The surface that the binder covers is mostly helical, a mixture of charged side chains and nonpolar patches with a few loop residues alongside. It belongs to a MarR family DNA-binding transcriptional regulator from Hyphomicrobiales, and the binder is a helical miniprotein of 78 residues.

Target sequence: MPPEIYHNTISFVITDVARLMRAEFDRRTSGVGIGLTPGEARVLFSVSKAGPVRQAVLAERMGLEAMTLSTYLDRLEERGLLSRTADPSDRRAKLVSVRPEAEPIIQEILRIGAQLRADMSATIDPQKMEQLRQSLMQMRNCLIEMRPECPKGTSKA

Starting binder sequence: HESIEEFIKNLDKYGEEILAYAEDPVDRLIVIEQVKELKEIYDKIVSKGATPKRIELFEENRGDFNGFYKLYVAGAQQ

Modelled complex:
């Protein structure tokens, strides 16, 4: 029996690293006083990254329940950091986008993330870090391909 | 918002702009590879079709790249 193998499975290590990274990010954001909870910060960043995006699409990408995301968006909108507008292509859908007032907070979130990455990789060969990223990207793509298909098959590009 | 085709036309320029400011060696390698990865996804979109999953993959990778652009370039333009 190889008892040590149970402690170092790749899935366990990935989960552990993700949890610890989030905890450290939350600690650093609390230290600079951006005034957002960790969930709010992640939602604001995700909207900034995606550009104008439908709320349902954002929930799916973040792995959040619709009501949970709606609660975060309500709070961020109340703070004047994002807006929801009608989608020109489907008036029943809302597009979520960041407001210019959010830019200083977004820059601080990006800076904290960059510093955390630099600290985590300080003793790791940059080539090894890039190889790790590429392998993780392949695993992510595989998992995306495993998901059930969307009923709508047509897209405009 | 910039179309996929327009973005791809400017991608090398955007990459060079990021690298003019990015000093972190890991981030520099990521940006270099992101440019290649975005071009590869685009090539599959053109050659094999623009399925919803391919478009989603492209847009997620574009978003990651734009995060680096916002981090390194947007602050320097003021």
């Amino acid at each position: 029996m190889p008892p040590e193998i149970y402690h170092n499975t790749i899935s366990f290590v990935i989960t552990d690293v993700a949890r610890l990274m989030r905890a450290e990010f939350d600690r650093r954001t609390s230290g600079v006083g951006i005034g957002l909870t960790p969930g709010e910060a992640r939602v604001l960043f995700s909207v900034s990254k995606a550009g104008p995006v439908r709320q349902a699409v954002l929930a799916e990408r973040m792995g959040l329940e619709a009501m949970t995301l709606s609660t975060y968006l309500d709070r961020l909108e109340e703070r004047g950091l994002l807006s929801r507008t009608a989608d020109p292509s489907d008036r029943r859908a809302k597009l979520v986008s960041v407001r210019p007032e959010a830019e200083p907070i977004i820059q601080e979130i990006l800076r904290i993330g960059a510093q955390l990455r630099a600290d985590m990789s300080a003793t790791i060969d940059p080539q090894k870090m890039e190889q790790l990223r590429q392998s993780l990207m392949q695993m992510r793509n595989c998992l995306i391909e495993m998901r059930p298909e969307c009923p709508k098959g047509t897209s405009k590009a | 918002h910039e179309s996929i085709e327009e973005f791809i036309k400017n991608l090398d320029k955007y990459g060079e702009e990021i690298l003019a400011y990015a000093e972190d060696p890991v981030d520099r390698l990521i940006v270099i590879e992101q440019v290649k990865e975005l071009k590869e996804i685009y090539d599959k979109i053109v050659s094999k079709g623009a399925t919803p999953k391919r478009i989603e993959l492209f847009e997620e990778n574009r978003g990651d790249f734009n995060g680096f652009y916002k981090l390194y370039v947007a602050g320097a333009q003021q």

Every structure and verdict here comes from prediction, with no affinity ever measured. Each step makes one or two substitutions in the reference, meaning the best design so far, and they are kept only if the variant ranks above it. The starting binder is the first reference. It cannot be placed reliably on the target, so the contacts of its residues are unknown.

Step 1 is D27->W/E37->D, which replaces one acid in the binder's second helix with a large aromatic ring and shortens another. With these substitutions, the complex is predicted to form less readily. The variant has no dependable placement either, so contacts cannot explain the decline.

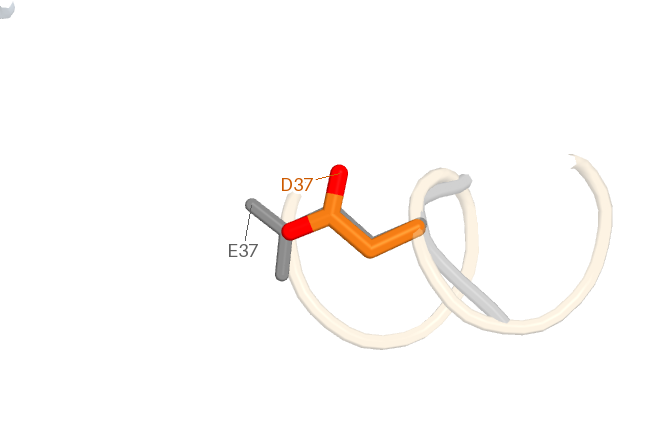
E37->D, with the old binder overlaid on the new pose, the old side chain gray and the new one orange; target residues, blue in close-ups, are too distant to appear. Dashes in these pictures mark polar contacts in a single prediction; some don't hold up in repeat predictions, and the text doesn't count them.

Step 2, T51->Y/L71->F, puts aromatic rings in a binder loop and in the third helix. In comparison to the reference, this variant shows a predicted loss of affinity. Both side chains grow, but there is no trustworthy structure to show whether their bulk is responsible.

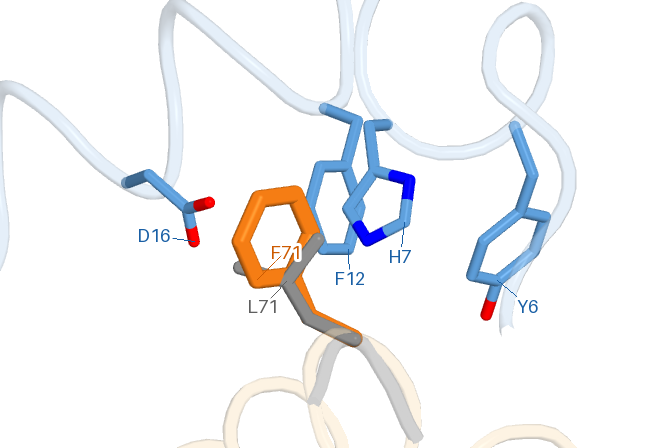
L71->F with target Y6, H7, F12 and D16, the old binder overlaid on the new pose.

Step 3, D27->E/E60->D, lengthens an acid in the binder's second helix and shortens one in the third. The computed outcome is a binder likely looser than the reference. Since charge is preserved, side-chain reach or helix preference may matter at one of the two positions.

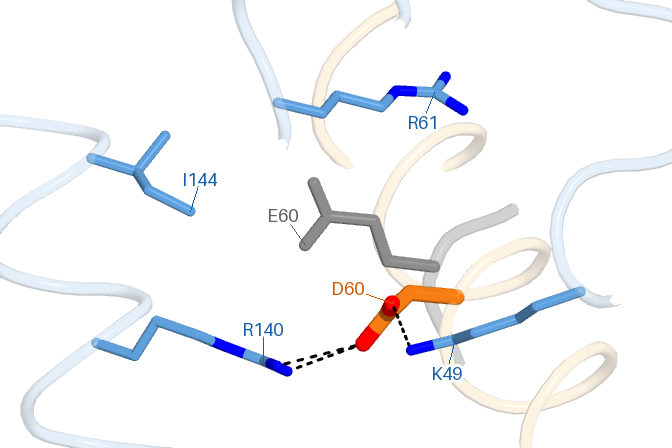
E60->D with target K49, R61, R140 and I144.

Step 4, P52->L/I55->E, removes a proline at the beginning of the binder's third helix and makes a nearby nonpolar residue acidic. It yields a binder expected to grip the target less firmly. An effect on the binder's own fold is conceivable, though no contacts are available to explain the result.

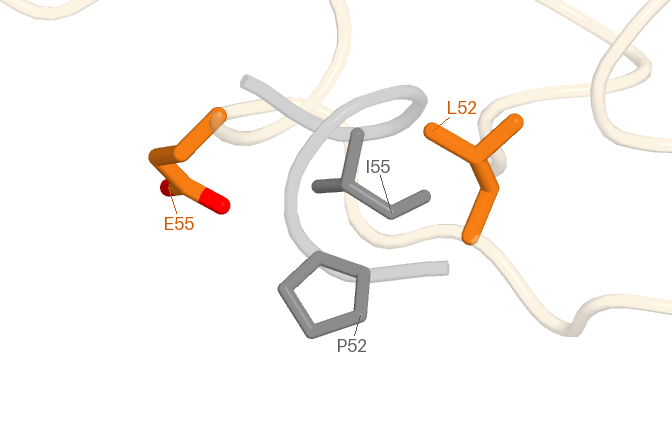
P52->L/I55->E, the old binder overlaid on the new pose, with no target residue near enough to draw.

Step 5, G63->A/L71->Q, adds a methyl group at one position of the binder's third helix and a polar amide at another. If the binder undergoes both changes, its complex is predicted to form about as readily as before, so neither is kept. Each may be harmless, or their effects may cancel.

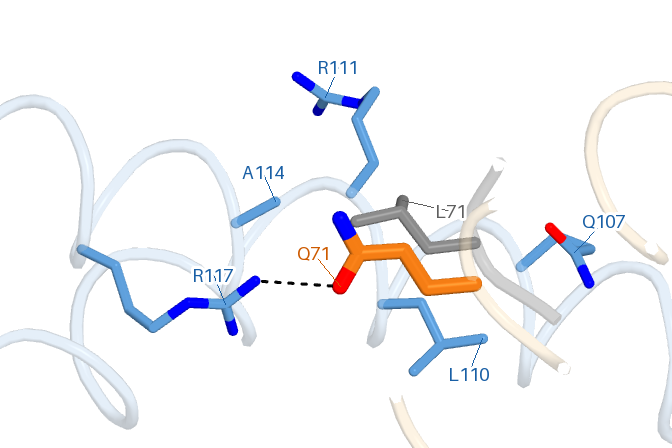
L71->Q with target Q107, L110, R111, A114 and R117.

Step 6, F68->E/L71->Q, combines the same glutamine with an acid in place of an aromatic ring. Compared with the reference, the variant loses modelled affinity. The contrast with step 5 casts suspicion on F68->E, but L71->Q has not been tested alone, so the blame remains uncertain.

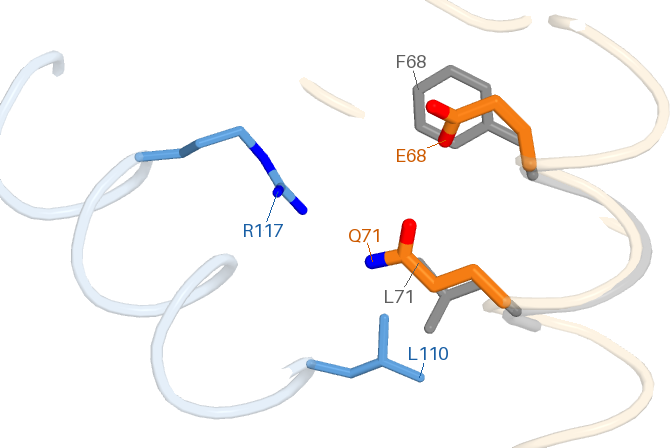
F68->E/L71->Q with target L110 and R117, the old binder overlaid on the new pose.

Step 7, K70->R, exchanges one positive side chain for another in the binder's third helix. The prediction is a tighter binder, which becomes the reference and now has a well-defined position on the target. Binder R70 forms a salt bridge with target E103, hydrogen bonds to the backbone of target S48 and lies against target I106 and L110. Its own backbone hydrogen bonds to target Q107. Lysine carries the same charge, so the advantage probably comes from arginine's broad, flat guanidinium group, which can engage several partners at once.

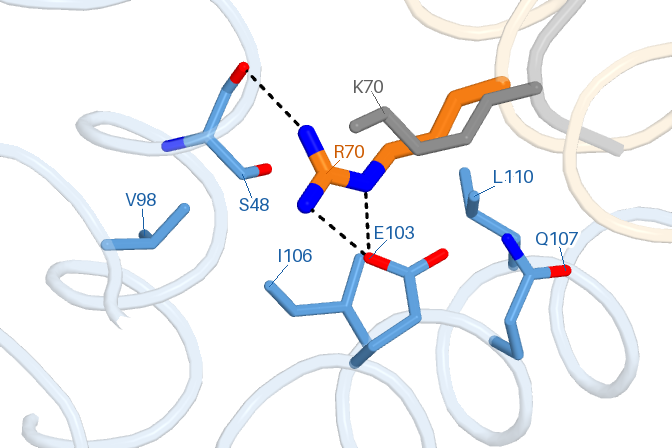
K70->R with target S48, V98, E103, I106, Q107 and L110.

Step 8 is E33->Y/R70->L. Binder E33 hydrogen bonds to target Q134 and rests against the like-charged target E130, while R70 makes the contacts just described. The pair yields a binder predicted to hold the target far less firmly, and its placement becomes uncertain. Leucine cannot reproduce the arginine's salt bridge or side-chain hydrogen bond, a plausible cause, although the tyrosine may contribute.

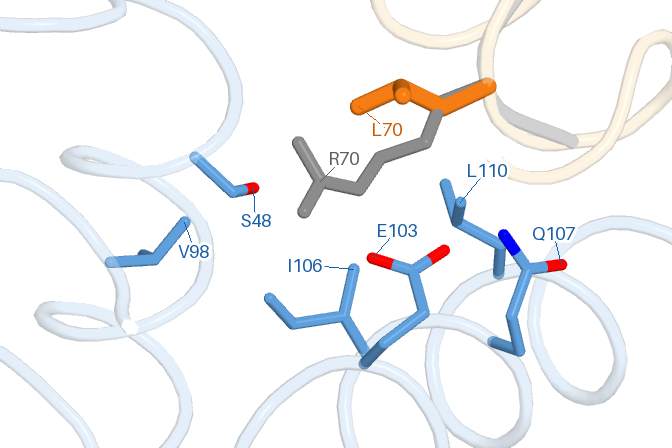
R70->L, overlaid on the reference pose, with target S48, E103, I106, Q107 and L110.

Step 9, D27->Q, replaces a binder aspartate that forms a salt bridge with target R117. After this single substitution, the complex is expected to form far less readily, and no reliable arrangement emerges. Glutamine is polar but longer and uncharged, which suggests that hydrogen-bonding ability alone is not enough opposite this arginine.

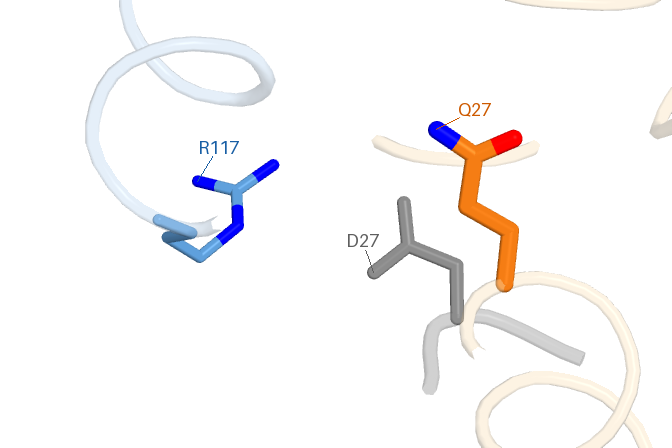
D27->Q with target R117.

Step 10, D27->V/Q78->Y, changes the same aspartate along with the binder's terminal glutamine, which only grazes target E103. Relative to the reference, the variant shows a large predicted loss of affinity. Its contacts cannot be assigned. Removing the salt bridge could be sufficient, given step 9, but the tyrosine's share is unknown.

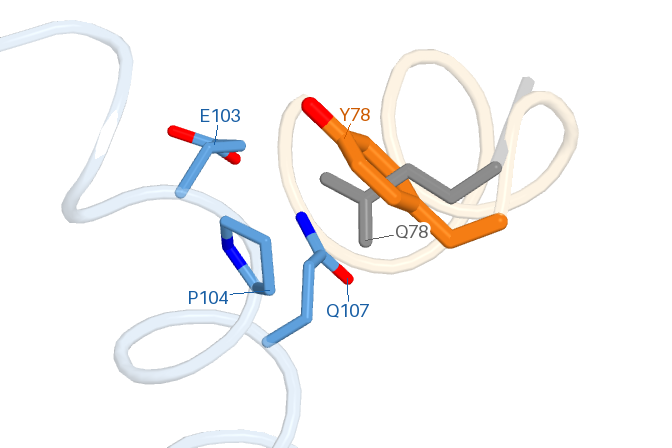
Q78->Y with target E103, P104 and Q107.

Step 11 is V26->Q/G75->P. Binder V26 sits against target P126 and M129, and binder G75 just brushes target Q107. The variant is computed to be roughly on par with the reference, which stays. Q26 keeps the M129 contact and trades P126 for a hydrogen bond to target S121, while P75 remains at the fringe of Q107. The new polar contact may simply offset the lost packing.

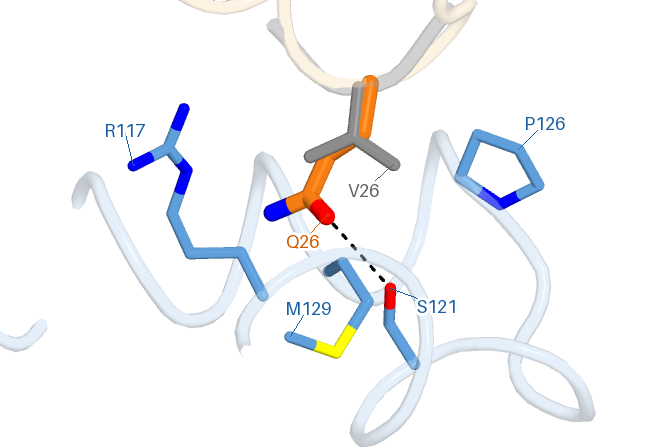
V26->Q with target R117, S121, P126 and M129.

Step 12 is E37->R/G63->N. Binder E37 forms a salt bridge with target R133 despite lying near target E130, and binder G63 has only marginal contact with target K49. These substitutions give a much weaker predicted grip, with no settled binding position. Reversing the charge could relieve repulsion from E130, but it also sets an arginine against R133, which may cost more. The asparagine cannot be cleared of blame.

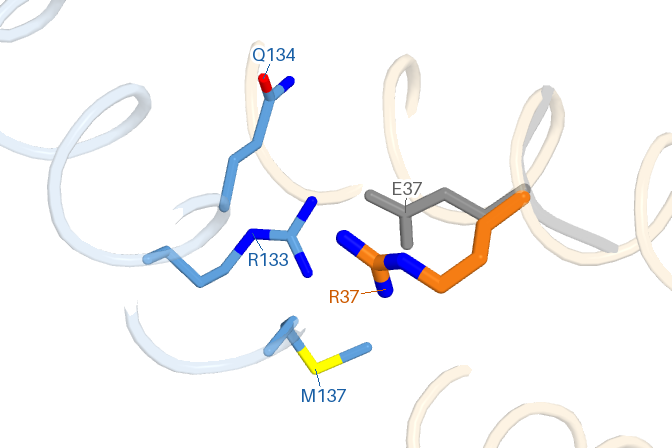
E37->R, overlaid on the reference pose, with target R133, Q134 and M137.

Step 13 is I41->E/A74->I. Binder I41 makes no consistent contact with the target, and binder A74 scarcely reaches target E103 and Q107. With both changes, the complex is predicted to form far more readily, and they join R70 in the reference. I74 now rests against E103, while E41 still has no regular partner.

Elsewhere, binder N61 gains a hydrogen bond to target R140. Binder E33 loses its hydrogen bond to target Q134, and binder K53 and R70 lose their packing against target E149 and I106, respectively. The larger side chain at 74 may fill a gap and adjust how the binder sits. These modest changes do not fully explain so large a gain, however, and neither substitution can take sole credit.

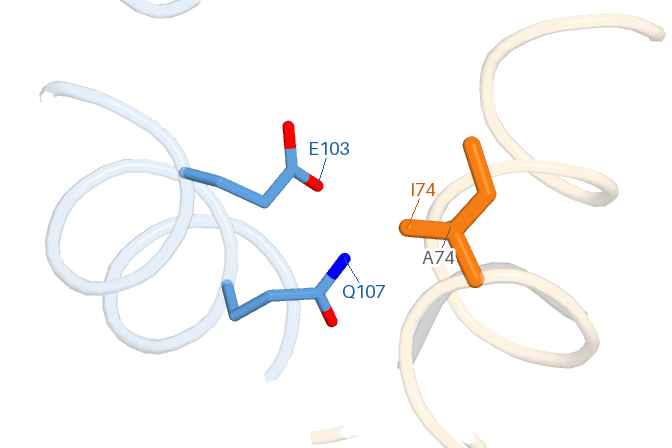
A74->I with target E103 and Q107.

Step 14, L57->I, moves the branch point of a binder side chain that lies against target N141 and I144. In comparison to the reference, predicted affinity is essentially unchanged, and leucine stays. I57 keeps both contacts and adds target E145, while binder E56 comes to touch I144. The site seems to accept either shape, and extra contacts need not mean a better design.

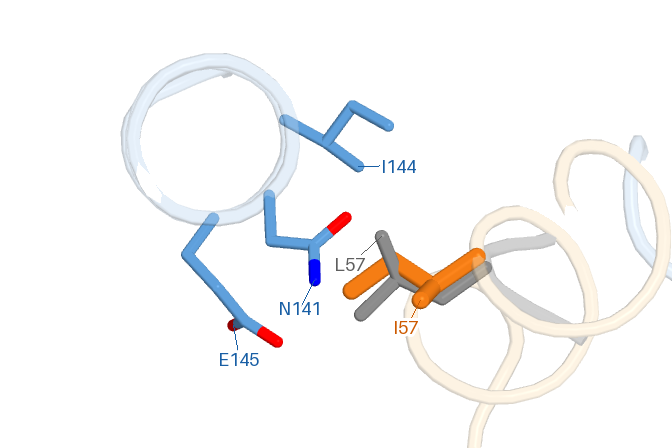
L57->I with target N141, I144 and E145.

Step 15 is I30->S/E60->L. Binder I30 leans on target R133, and binder E60 forms salt bridges with target R61 and R140. The modelled outcome is a binder likely tighter than the reference, so both substitutions are carried forward. S30 hydrogen bonds to target E130, L60 lies along R61 and R140, and binder E56 gains contact with target I144.

Arginine has a hydrocarbon stem and a flat face as well as a charge, so leucine may offer packing that makes up for the salt bridges. Serine, meanwhile, may suit its charged surroundings better than isoleucine. Either change could account for the gain.

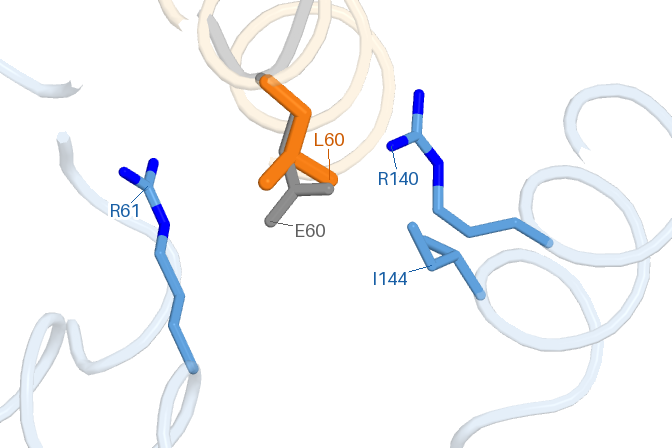
E60->L with target R61, R140 and I144.

Step 16, D27->L, puts a nonpolar side chain in place of the binder aspartate, which still pairs with target R117. It yields a binder expected to grip far less firmly. L27 finds no lasting contact with the target. Binder S30 switches its hydrogen bond from target E130 to R133, and binder E33 regains its bond to target Q134. Those adjustments apparently cannot replace the salt bridge, in agreement with step 9.

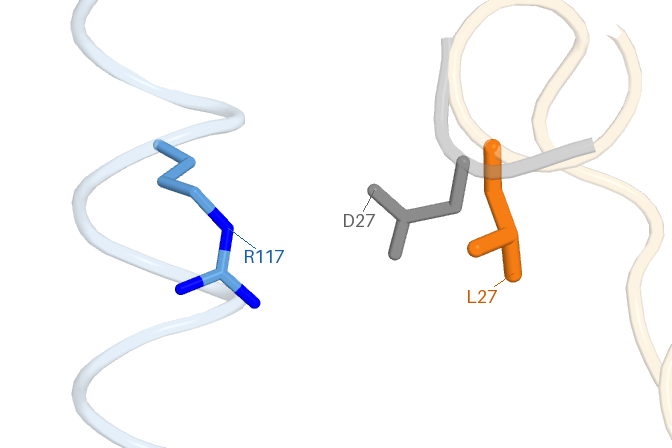
D27->L with target R117.

Step 17 is V26->N/S30->Y. Binder V26 touches target P126 and M129, and binder S30 hydrogen bonds to target E130. If the binder takes both substitutions, its complex is predicted to form far less readily, and its position is no longer clear. Tyrosine may be too bulky for a site that accommodates serine or isoleucine. Asparagine may also fit the nonpolar patch poorly, although the longer glutamine is tolerated there in step 11.

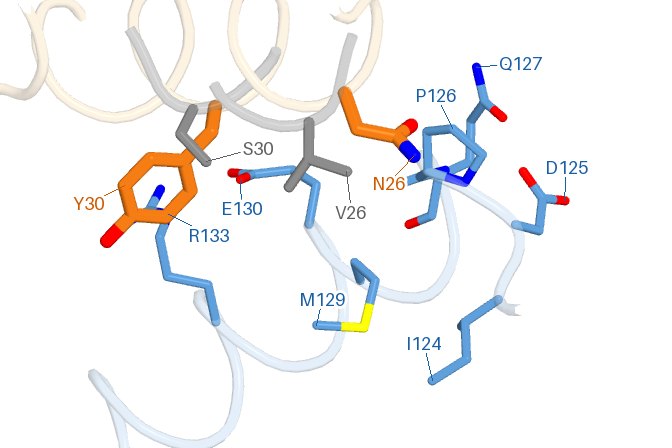
V26->N/S30->Y, overlaid on the reference pose, with target residues including P126, M129, E130 and R133.

Step 18 is H1->N/E33->S. Binder H1 contacts target P52, and binder E33 lies against target E130. Compared with the reference, the variant shows a large loss of computed affinity and cannot be positioned with any certainty. Removing an acid beside another acid might seem helpful, but serine also gives up reach and favors a helix less. The effect of replacing the histidine cannot be separated from this.

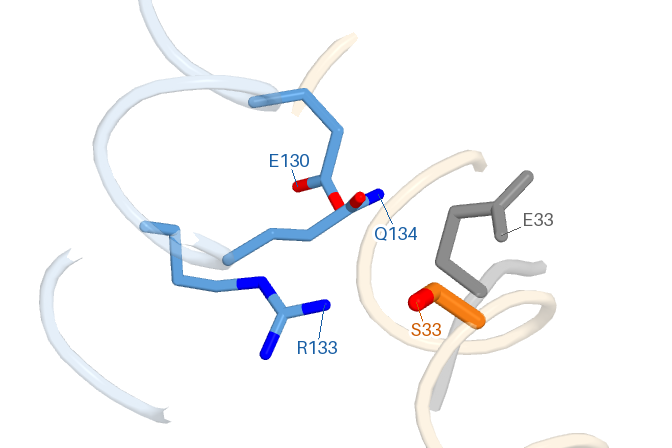
E33->S, overlaid on the reference pose, with target E130, R133 and Q134.

The best design overall is the reference established in step 15. It carries I30->S/I41->E/E60->L/K70->R/A74->I, ranks far above the starting binder in the predictions and has a confidently modelled interface.

Final binder sequence: HESIEEFIKNLDKYGEEILAYAEDPVDRLSVIEQVKELKEEYDKIVSKGATPKRIELFELNRGDFNGFYRLYVIGAQQ

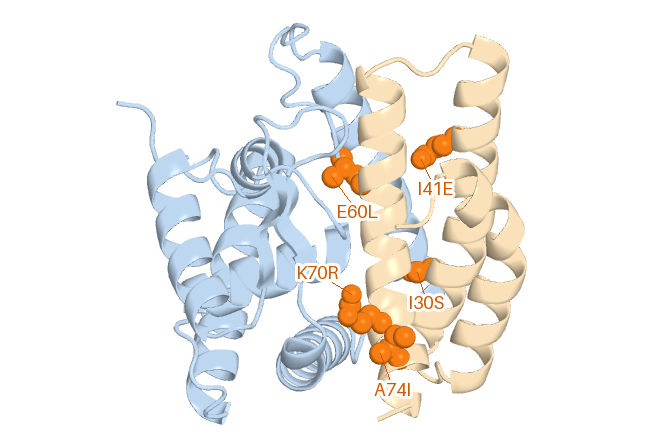
The whole final complex, with the target pale blue, the binder pale orange and the side chains that differ from the start as orange spheres.

Against this target, the predictions favor a binder that presents two helices with well-placed charges. The clearest evidence, from single substitutions, supports aspartate at binder position 27, opposite target R117, and arginine at 70, reaching target E103, S48 and L110. Glutamate at 37, paired with target R133, is supported only by double substitutions. The final model also pairs binder D64 with target K49 and R140, binder K53 with target E149 and binder E56 with target R147, though no step tests these positions.

Around those charges, the predictions favor medium-sized nonpolar side chains on the binder: valine at 26 against target P126 and M129, leucine or isoleucine at 57 against target I144, leucine at 60 along target R61 and R140, and isoleucine at 74 beside target E103. L60 shares its credit with a small, polar serine at 30, and I74 with a glutamate at 41 that has no steady target partner. The changes to avoid are, above all, uncharged residues at 27. On the weaker evidence of paired substitutions, the predictions also disfavor leucine at 70, a positive charge at 37, a bulky ring at 30 and tyrosine or serine in place of the glutamate at 33.